The target is HybE, a [NiFe]-hydrogenase assembly chaperone from Betaproteobacteria. The site is a largely nonpolar surface running from the strands around residues 85 and 103 across a neighbouring helix, edged by loops.

Target sequence: MHAENPAARIKAVFRRIHVERMAGLPLLNPALEVAAVGFSRHSDDWRGVLVTPWGINLLLLPAVEDWPVPPPLERAFRQYPAGSFAFLPNHEEGLGDYLACPLISDMKPFADQETALATARACLIALDIAPGQTPADAPGAPDSLERRRFLLRGMKE

Starting design, a 63-residue helical minibinder: MSKEEEVQELLKELAEIAEDENASNTKKLIARVAIELAEEAKKMSSEQKVILLSALLEEIKKQ

Folding the sequences together gives this model.
């Protein structure tokens, strides 16, 4: 369980994986780097998007001690305004158990890190918007300027 | 077909996926994200948009 925002730990662990396990593999996009995007608390979960040279994944990490992890190859589900999303259990030394939902597996088309980060931020925004709503039209939603500011925000992690 | 026309054709296909009740929520999410990126990324050329949107559409079709 993580008492504080795990973004820095996630970034450190996946940077190590990049260097130690993934370096030189043809599936990697060498223009990209590891980034932990928009991690924040959602109930018992730390929720955010992990960008790597080999994929973009929605991650959940434990924010509480009693955090159920399904057996290998079984899915856990979370409900968001955008619908039900399926997560697979994972484990990494230095991070512990977490849940992952693959979003994008082919990273070659991303020309640069800025575009990959914008995609990750757009995923987070879209998760909290119900089908048929727009960000500008939802009650209590940030206006288009605030949403654009978040989408185009610099490298604040 | 011009690159601008190709972008519009890709956006139409992505919009159909975003509203498809039979598509998984992940596919619908990525389609909505692709449309948003194309609309908000004023710095991207139409050629860059074709490359990105085509790849996201291919990703949706694989999964």
């Amino acid at each position: 369980m993580h008492a504080e925002n795990p973004a820095a730990r996630i970034k450190a662990v996946f940077r190590r994986i990049h260097v130690e396990r993934m370096a030189g593999l043809p599936l990697l996009n060498p223009a990209l780097e590891v980034a932990a995007v928009g991690f924040s608390r959602h109930s018992d979960d730390w929720r955010g998007v992990l960008v790597t040279p080999w994929g973009i994944n929605l991650l959940l990490l434990p924010a509480v001690e009693d955090w159920p992890v399904p057996p290998p190859l079984e899915r856990a589900f979370r409900q968001y305004p955008a619908g039900s999303f399926a997560f697979l259990p994972n484990h990494e030394e230095g991070l512990g158990d977490y849940l992952a939902c693959p979003l994008i597996s082919d990273m070659k088309p991303f020309a640069d890190q800025e575009t990959a980060l914008a995609t990750a931020r757009a995923c987070l925004i879209a998760l909290d918007i119900a089908p048929g709503q727009t960000p500008a039209d939802a009650p209590g939603a940030p206006d288009s300027l605030e949403r654009r500011r978040f989408l185009l925000r610099g490298m604040k992690e | 077909m011009s690159k601008e026309e190709e972008v519009q054709e890709l956006l139409k296909e992505l919009a159909e996926i975003a509203e498809d009740e039979n598509a998984s929520n992940t596919k619908k999410l990525i389609a909505r994200v692709a449309i948003e990126l194309a609309e908000e990324a004023k710095k991207m050329s139409s050629e860059q948009k074709v490359i990105l949107l085509s790849a996201l559409l291919e990703e949706i079709k694989k999964q």

All structures and binding changes here come from computational prediction, with nothing measured in the lab. Each round is compared with the reference, the best design so far. Substituted residues belong to the binder, and the residues they touch belong to the target.

Round 1. What does L29F/R32L/L37W/E59G do? L29 lies against F85, A126 and L127, and L37 against A118 and T119. R32 hydrogen-bonds to the I129 backbone, E59 to S105 and D106.

Result: Predicted affinity is far lower, and no reliable binding arrangement emerges. Added bulk and lost hydrogen bonds are both plausible causes.

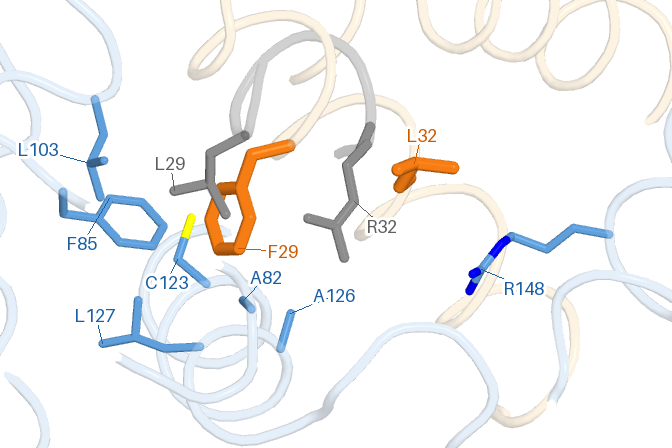
L29F and R32L near target F85, A126 and L127, with old side chains gray, new ones orange and target residues blue. These views use one predicted model apiece and draw its polar contacts as dashes; the text counts only contacts that most of the models share.

Round 2. How does N25K/I30R/L37F/E40N fare? N25 touches G83, F85 and the S84 backbone, I30 meets L103, and L37 meets A118 and T119. E40 forms salt bridges with R147 and R148.

Result: Again predicted affinity is much lower, with the binder's placement uncertain. Long charged side chains may suit this nonpolar patch poorly.

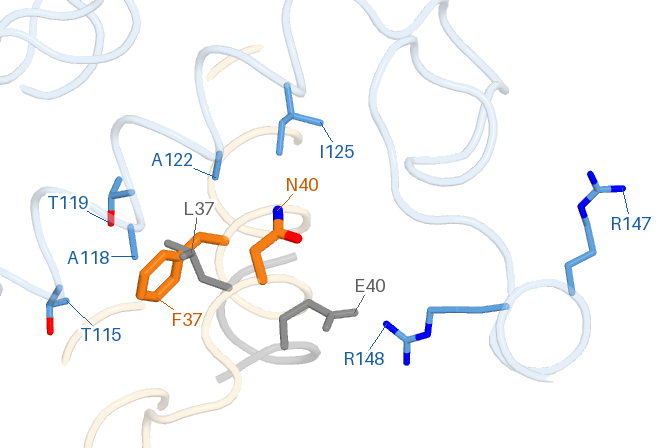
L37F and E40N near target A118, T119, R147 and R148.

Round 3. What follows from E21K/L29I/R32A? E21 has no lasting contact, L29 rests on F85, A126 and L127, and R32 bonds to I129.

Result: Predicted affinity ends up far lower. I29 keeps leucine's partners, but A32 makes no contact and the binder shifts, perhaps for want of arginine's anchoring bond.

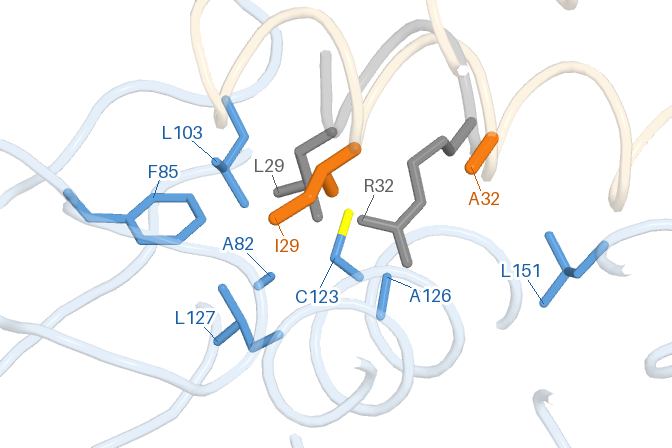
L29I and R32A near target F85, A126 and L127.

Round 4. What about E40Y/I51L/L52N/Q63S? E40 pairs with R147 and R148, I51 grazes P109, L52 rests on F110, and Q63 is free.

Result: The variant has lower predicted affinity. Y40 still meets both arginines, without salt bridges. N52 leaves F110, probably sacrificing useful hydrophobic contact.

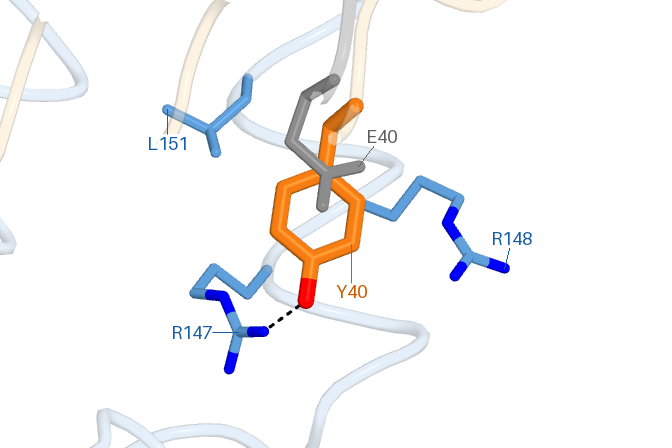
E40Y near target R147, R148 and L151.

Round 5. How does R32Y/E36Y/E59R compare? R32 bonds to I129, E36 pairs with R147, and E59 bonds to S105 and D106.

Result: Far lower affinity is predicted, and the binder moves. Y32 finds R147, and Y36 finds A122, L151 and M155. R59 loses glutamate's hydrogen bonds, likely because arginine cannot accept them.

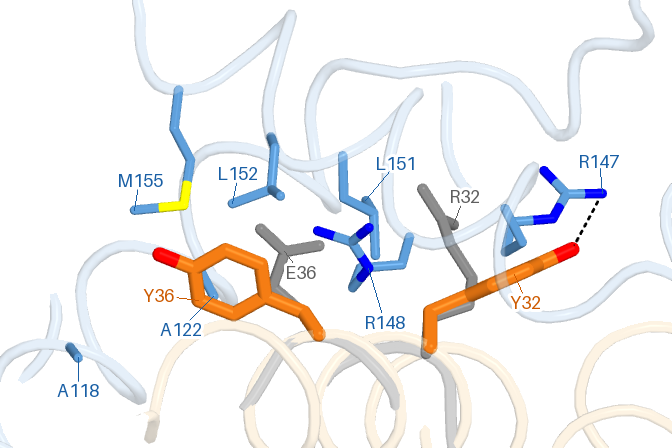
R32Y and E36Y near target A122, R147 and M155, with the old binder laid onto the new pose.

Round 6. What happens with L29F/I30T/L52F? The old residues touch F85, A126 and L127 (L29), L103 (I30) and F110 (L52).

Result: Predicted affinity is much lower, with no dependable docking. L29F, shared with round 1, is a suspect but is not isolated.

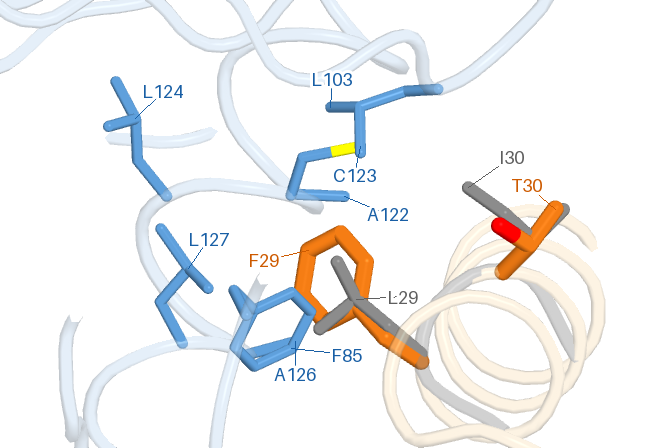
L29F and I30T near target F85, L103 and A126, with the variant laid onto the earlier design's pose.

Round 7. What does L29M do alone, where leucine sits among F85, A126 and L127?

Result: This one substitution leaves predicted affinity far lower and the binding arrangement unresolved. Methionine is similarly hydrophobic, so leucine's branched shape probably matters.

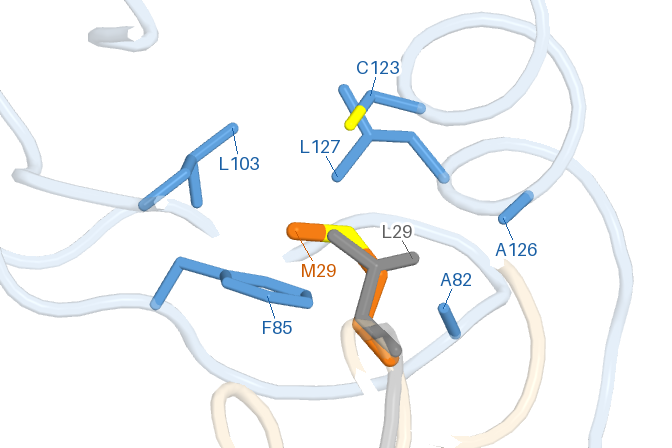
L29M near target F85, A126 and L127.

Round 8. What comes of L29W/I30W/R32F? L29 occupies that same pocket, I30 touches L103, and R32 bonds to I129.

Result: Predicted affinity is far lower. W29 additionally reaches A82, L103 and C123, but the binder shifts and its N25 loses G83, S84 and F85. The rings may displace the helix.

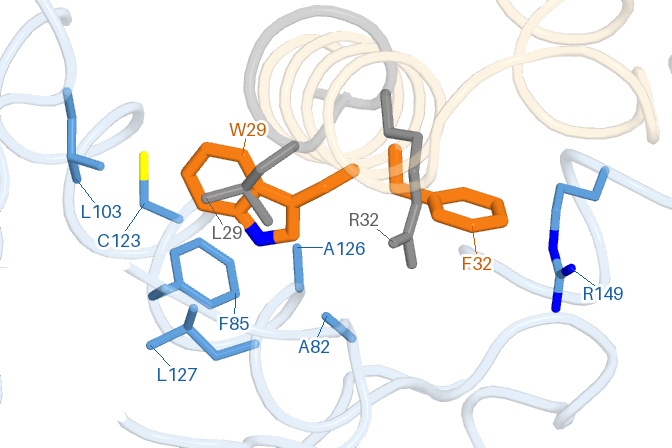
L29W and R32F near target F85, L103, C123 and A126.

Round 9. What is the effect of N25A/K28R/K42P? N25 touches G83 and F85 and bonds to the S84 backbone. Neither lysine has a steady partner.

Result: Predicted affinity is higher, and this becomes the reference. A25 retains G83 and F85, R28 hydrogen-bonds to the A82 backbone, and the loop residue P42 touches no target residue. The new bond may help, though credit cannot be divided.

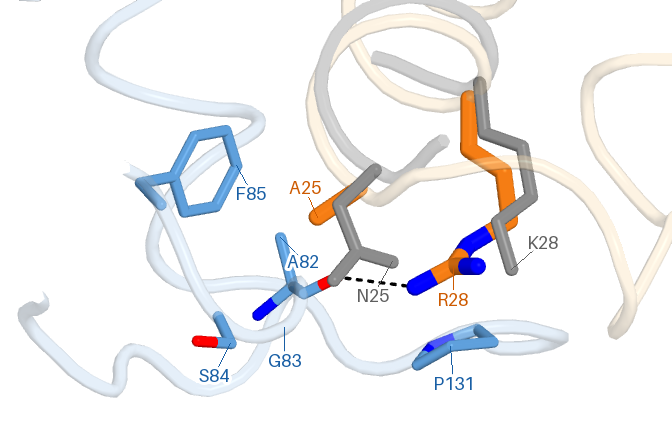
N25A and K28R near target A82, G83 and F85.

Round 10. What does E36M do? In the current reference, E36 has no persistent contact.

Result: Higher affinity is predicted, so E36M is carried forward. M36 lies against A122, I125 and A126. A flexible nonpolar chain apparently covers a stretch of helix that glutamate left unused.

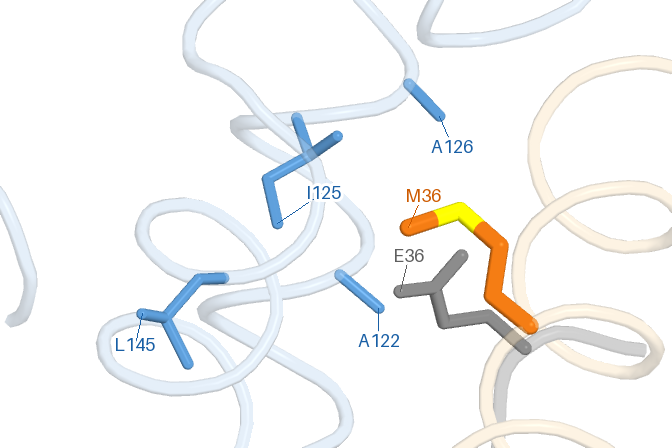
E36M near target A122, I125 and A126.

Round 11. How does A25T/R32F/L52N/E59F fare? A25 touches G83 and F85, and L52 touches F110. R32 now bonds to the I129, A130 and Q133 backbone, E59 to S105 and D106.

Result: Predicted affinity is much lower. T25 gains a bond to S84, but N52 loses F110, and both phenylalanines offer only nonpolar contact, seemingly a poor exchange for hydrogen bonds.

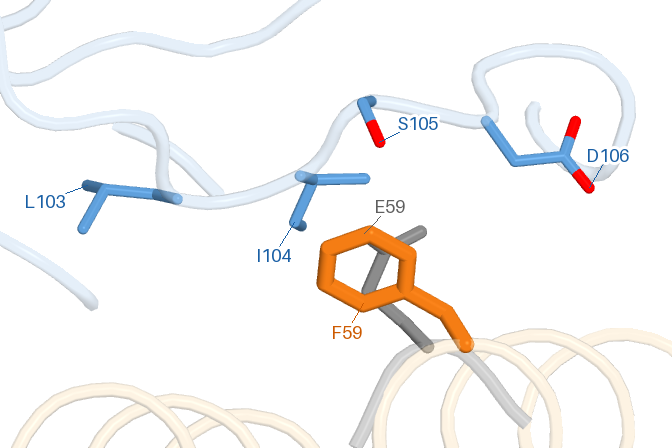
E59F near target I104, S105 and D106.

Round 12. What follows from T26I/L37V/E40N/A55G? T26 skims F85 and C101 through L103, while L37 meets A118, T119 and A122. E40 pairs with R147 and R148, and A55 touches P109.

Result: With higher predicted affinity, this is the new reference. I26 settles against F85 and L103, V37 keeps T119, N40 touches L151, and G55 grazes P109. The salt bridges go, as do R32's bonds to I129 and A130. Closer nonpolar packing may outweigh these losses.

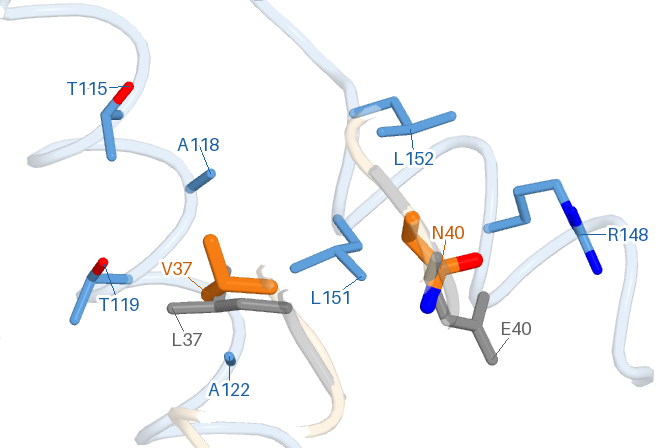
E40N and L37V near target T119, R148 and L151.

Round 13. What about I26V/I51E/L52F? I26 touches F85 and L103, I51 touches P109, and L52 touches F110 and T115.

Result: Predicted affinity is about unchanged, and the reference stays. V26 and F52 keep the same partners, suggesting some freedom in size, while E51 only brushes P109.

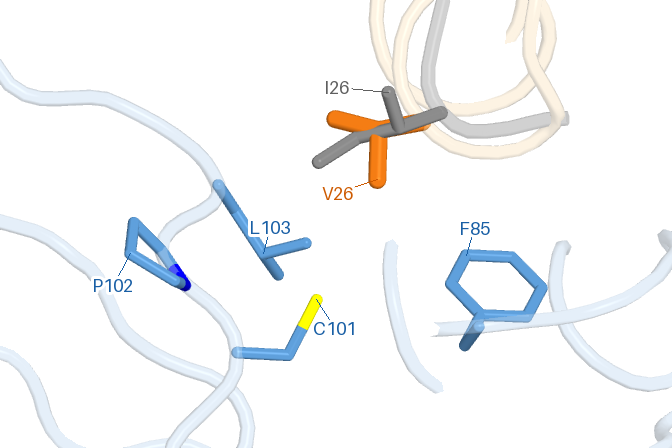
I26V near target F85 and L103.

Round 14. What does E19A/V33L/L56A do? E19 grazes G132, V33 sits against T119, A122 and C123, and L56 meets I104.

Result: Lower affinity is predicted. A56 cannot reach I104. L33 keeps valine's partners, but the binder shifts and its L29 leaves A126 and L127, possibly pushed away by the larger residue.

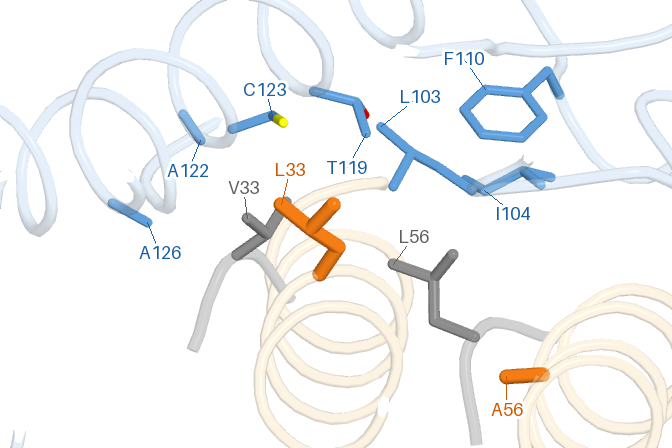
V33L and L56A near target I104, T119, A122 and C123.

Round 15. How does A25S/V37Y/L56I compare? A25 meets G83 and F85, V37 meets T119, and L56 meets I104.

Result: Predicted affinity is far lower. S25 bonds to S84, yet binder R28 releases A82 and I56 loses I104. Y37 reaches T115 and A118 instead of T119, perhaps too large for valine's place.

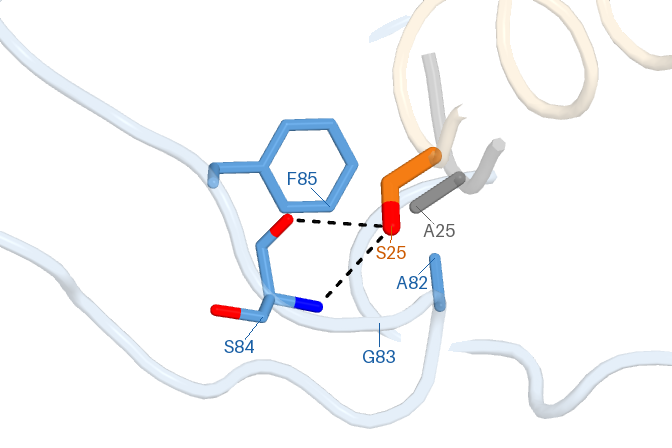
A25S near target G83, S84 and F85.

Round 16. What happens with E19P/K43E/L52F? E19 skims G132, K43 touches K156 and bonds to the E157 backbone, and L52 meets F110 and T115.

Result: Predicted affinity holds about level, leaving the reference in place. F52 again keeps both partners. E43 gives up lysine's contacts and approaches the like-charged E114, so those contacts seem dispensable.

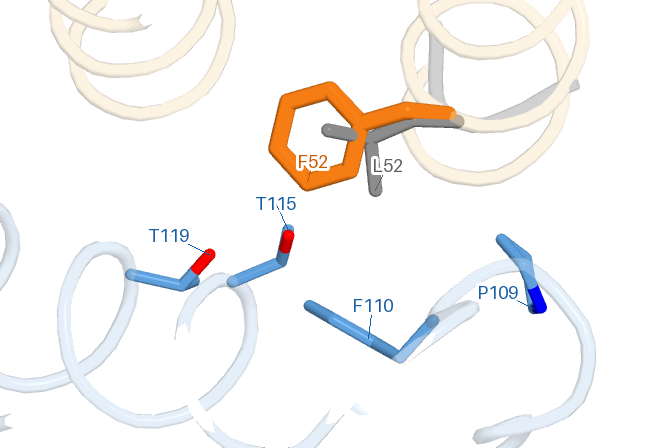
L52F near target F110 and T115.

Round 17. What comes of R28P/R32L/L56I/K62M? R28 bonds to A82, R32 lies along A126 and I129, L56 touches I104, and K62 grazes D106.

Result: Predicted affinity comes out lower. P28, I56 and M62 lack stable contacts, and L32 only brushes arginine's partners. Proline may also strain the helix.

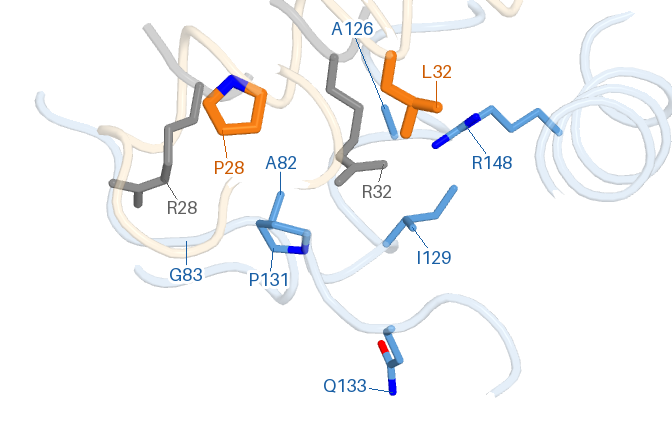
R32L and R28P near target A82, A126 and I129.

Round 18. What does A25L/R32Y/M44G/E59K do? A25 touches G83 and F85, R32 touches A126 and I129, M44 skims T115, and E59 bonds to S105 and D106.

Result: Much lower affinity is predicted. L25 adds A82 and S84, but the binder shifts, Y32 leaves arginine's partners, and K59 makes no hydrogen bonds. Crowding at 25 and charge reversal at 59 could both contribute.

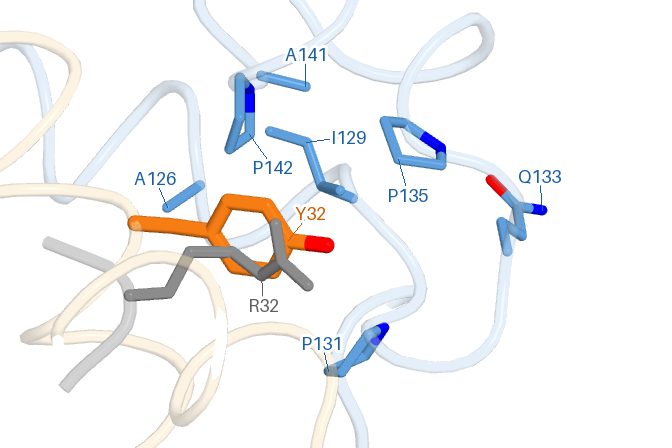
R32Y near target A126, I129 and A141.

Round 19. How does V37F/I51S/L52F fare? V37 touches T119, I51 touches P109, and L52 touches F110 and T115.

Result: Predicted affinity is lower. F37 reaches T115, A118 and M155, S51 loses P109, and binder V33 and L56 lose T119 and I104, respectively. Since L52F appeared in two neutral rounds, bulk at 37 is a likelier cause.

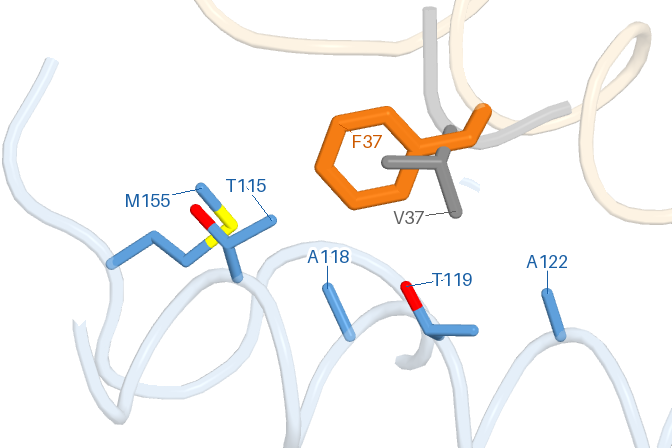
V37F near target T115, A118 and M155.

The best design comes from round 12 and carries N25A/T26I/K28R/E36M/L37V/E40N/K42P/A55G. Its predicted affinity is far higher than the starting design's, and its interface is confidently modelled.

Final design: MSKEEEVQELLKELAEIAEDENASAIKRLIARVAIMVAENAPKMSSEQKVILLSGLLEEIKKQ

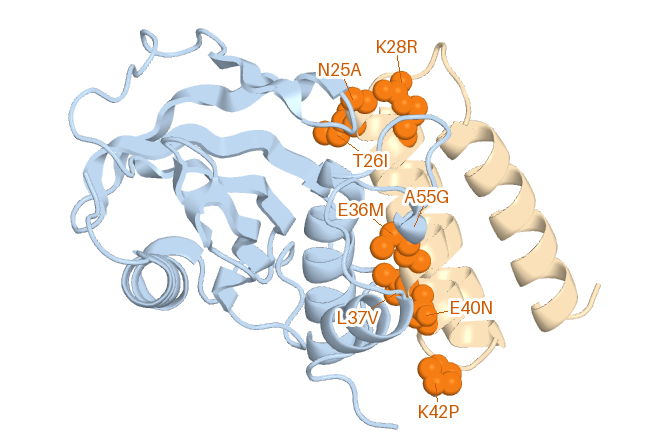
The final complex, with the target pale blue, the binder pale orange and side chains that differ from the start as orange spheres.

The predictions favor a binder whose second helix presents closely fitted nonpolar side chains: alanine at 25, isoleucine or valine at 26, leucine at 29, valine at 33 and 37, and methionine at 36. These cover target F85, L103 and the helix from T119 to L127. Arginines at 28 and 32 reach the flanking loops. On the third helix, leucine or phenylalanine at 52 meets target F110, leucine at 56 meets I104, and glutamate at 59 bonds to S105 and D106.

The predictions disfavor replacing binder L29, R32, L56 or E59, enlarging 25, and placing aromatic rings at 37 or asparagine at 52. Only L29M and E36M were tested alone, so the other preferences are inferred from combined substitutions.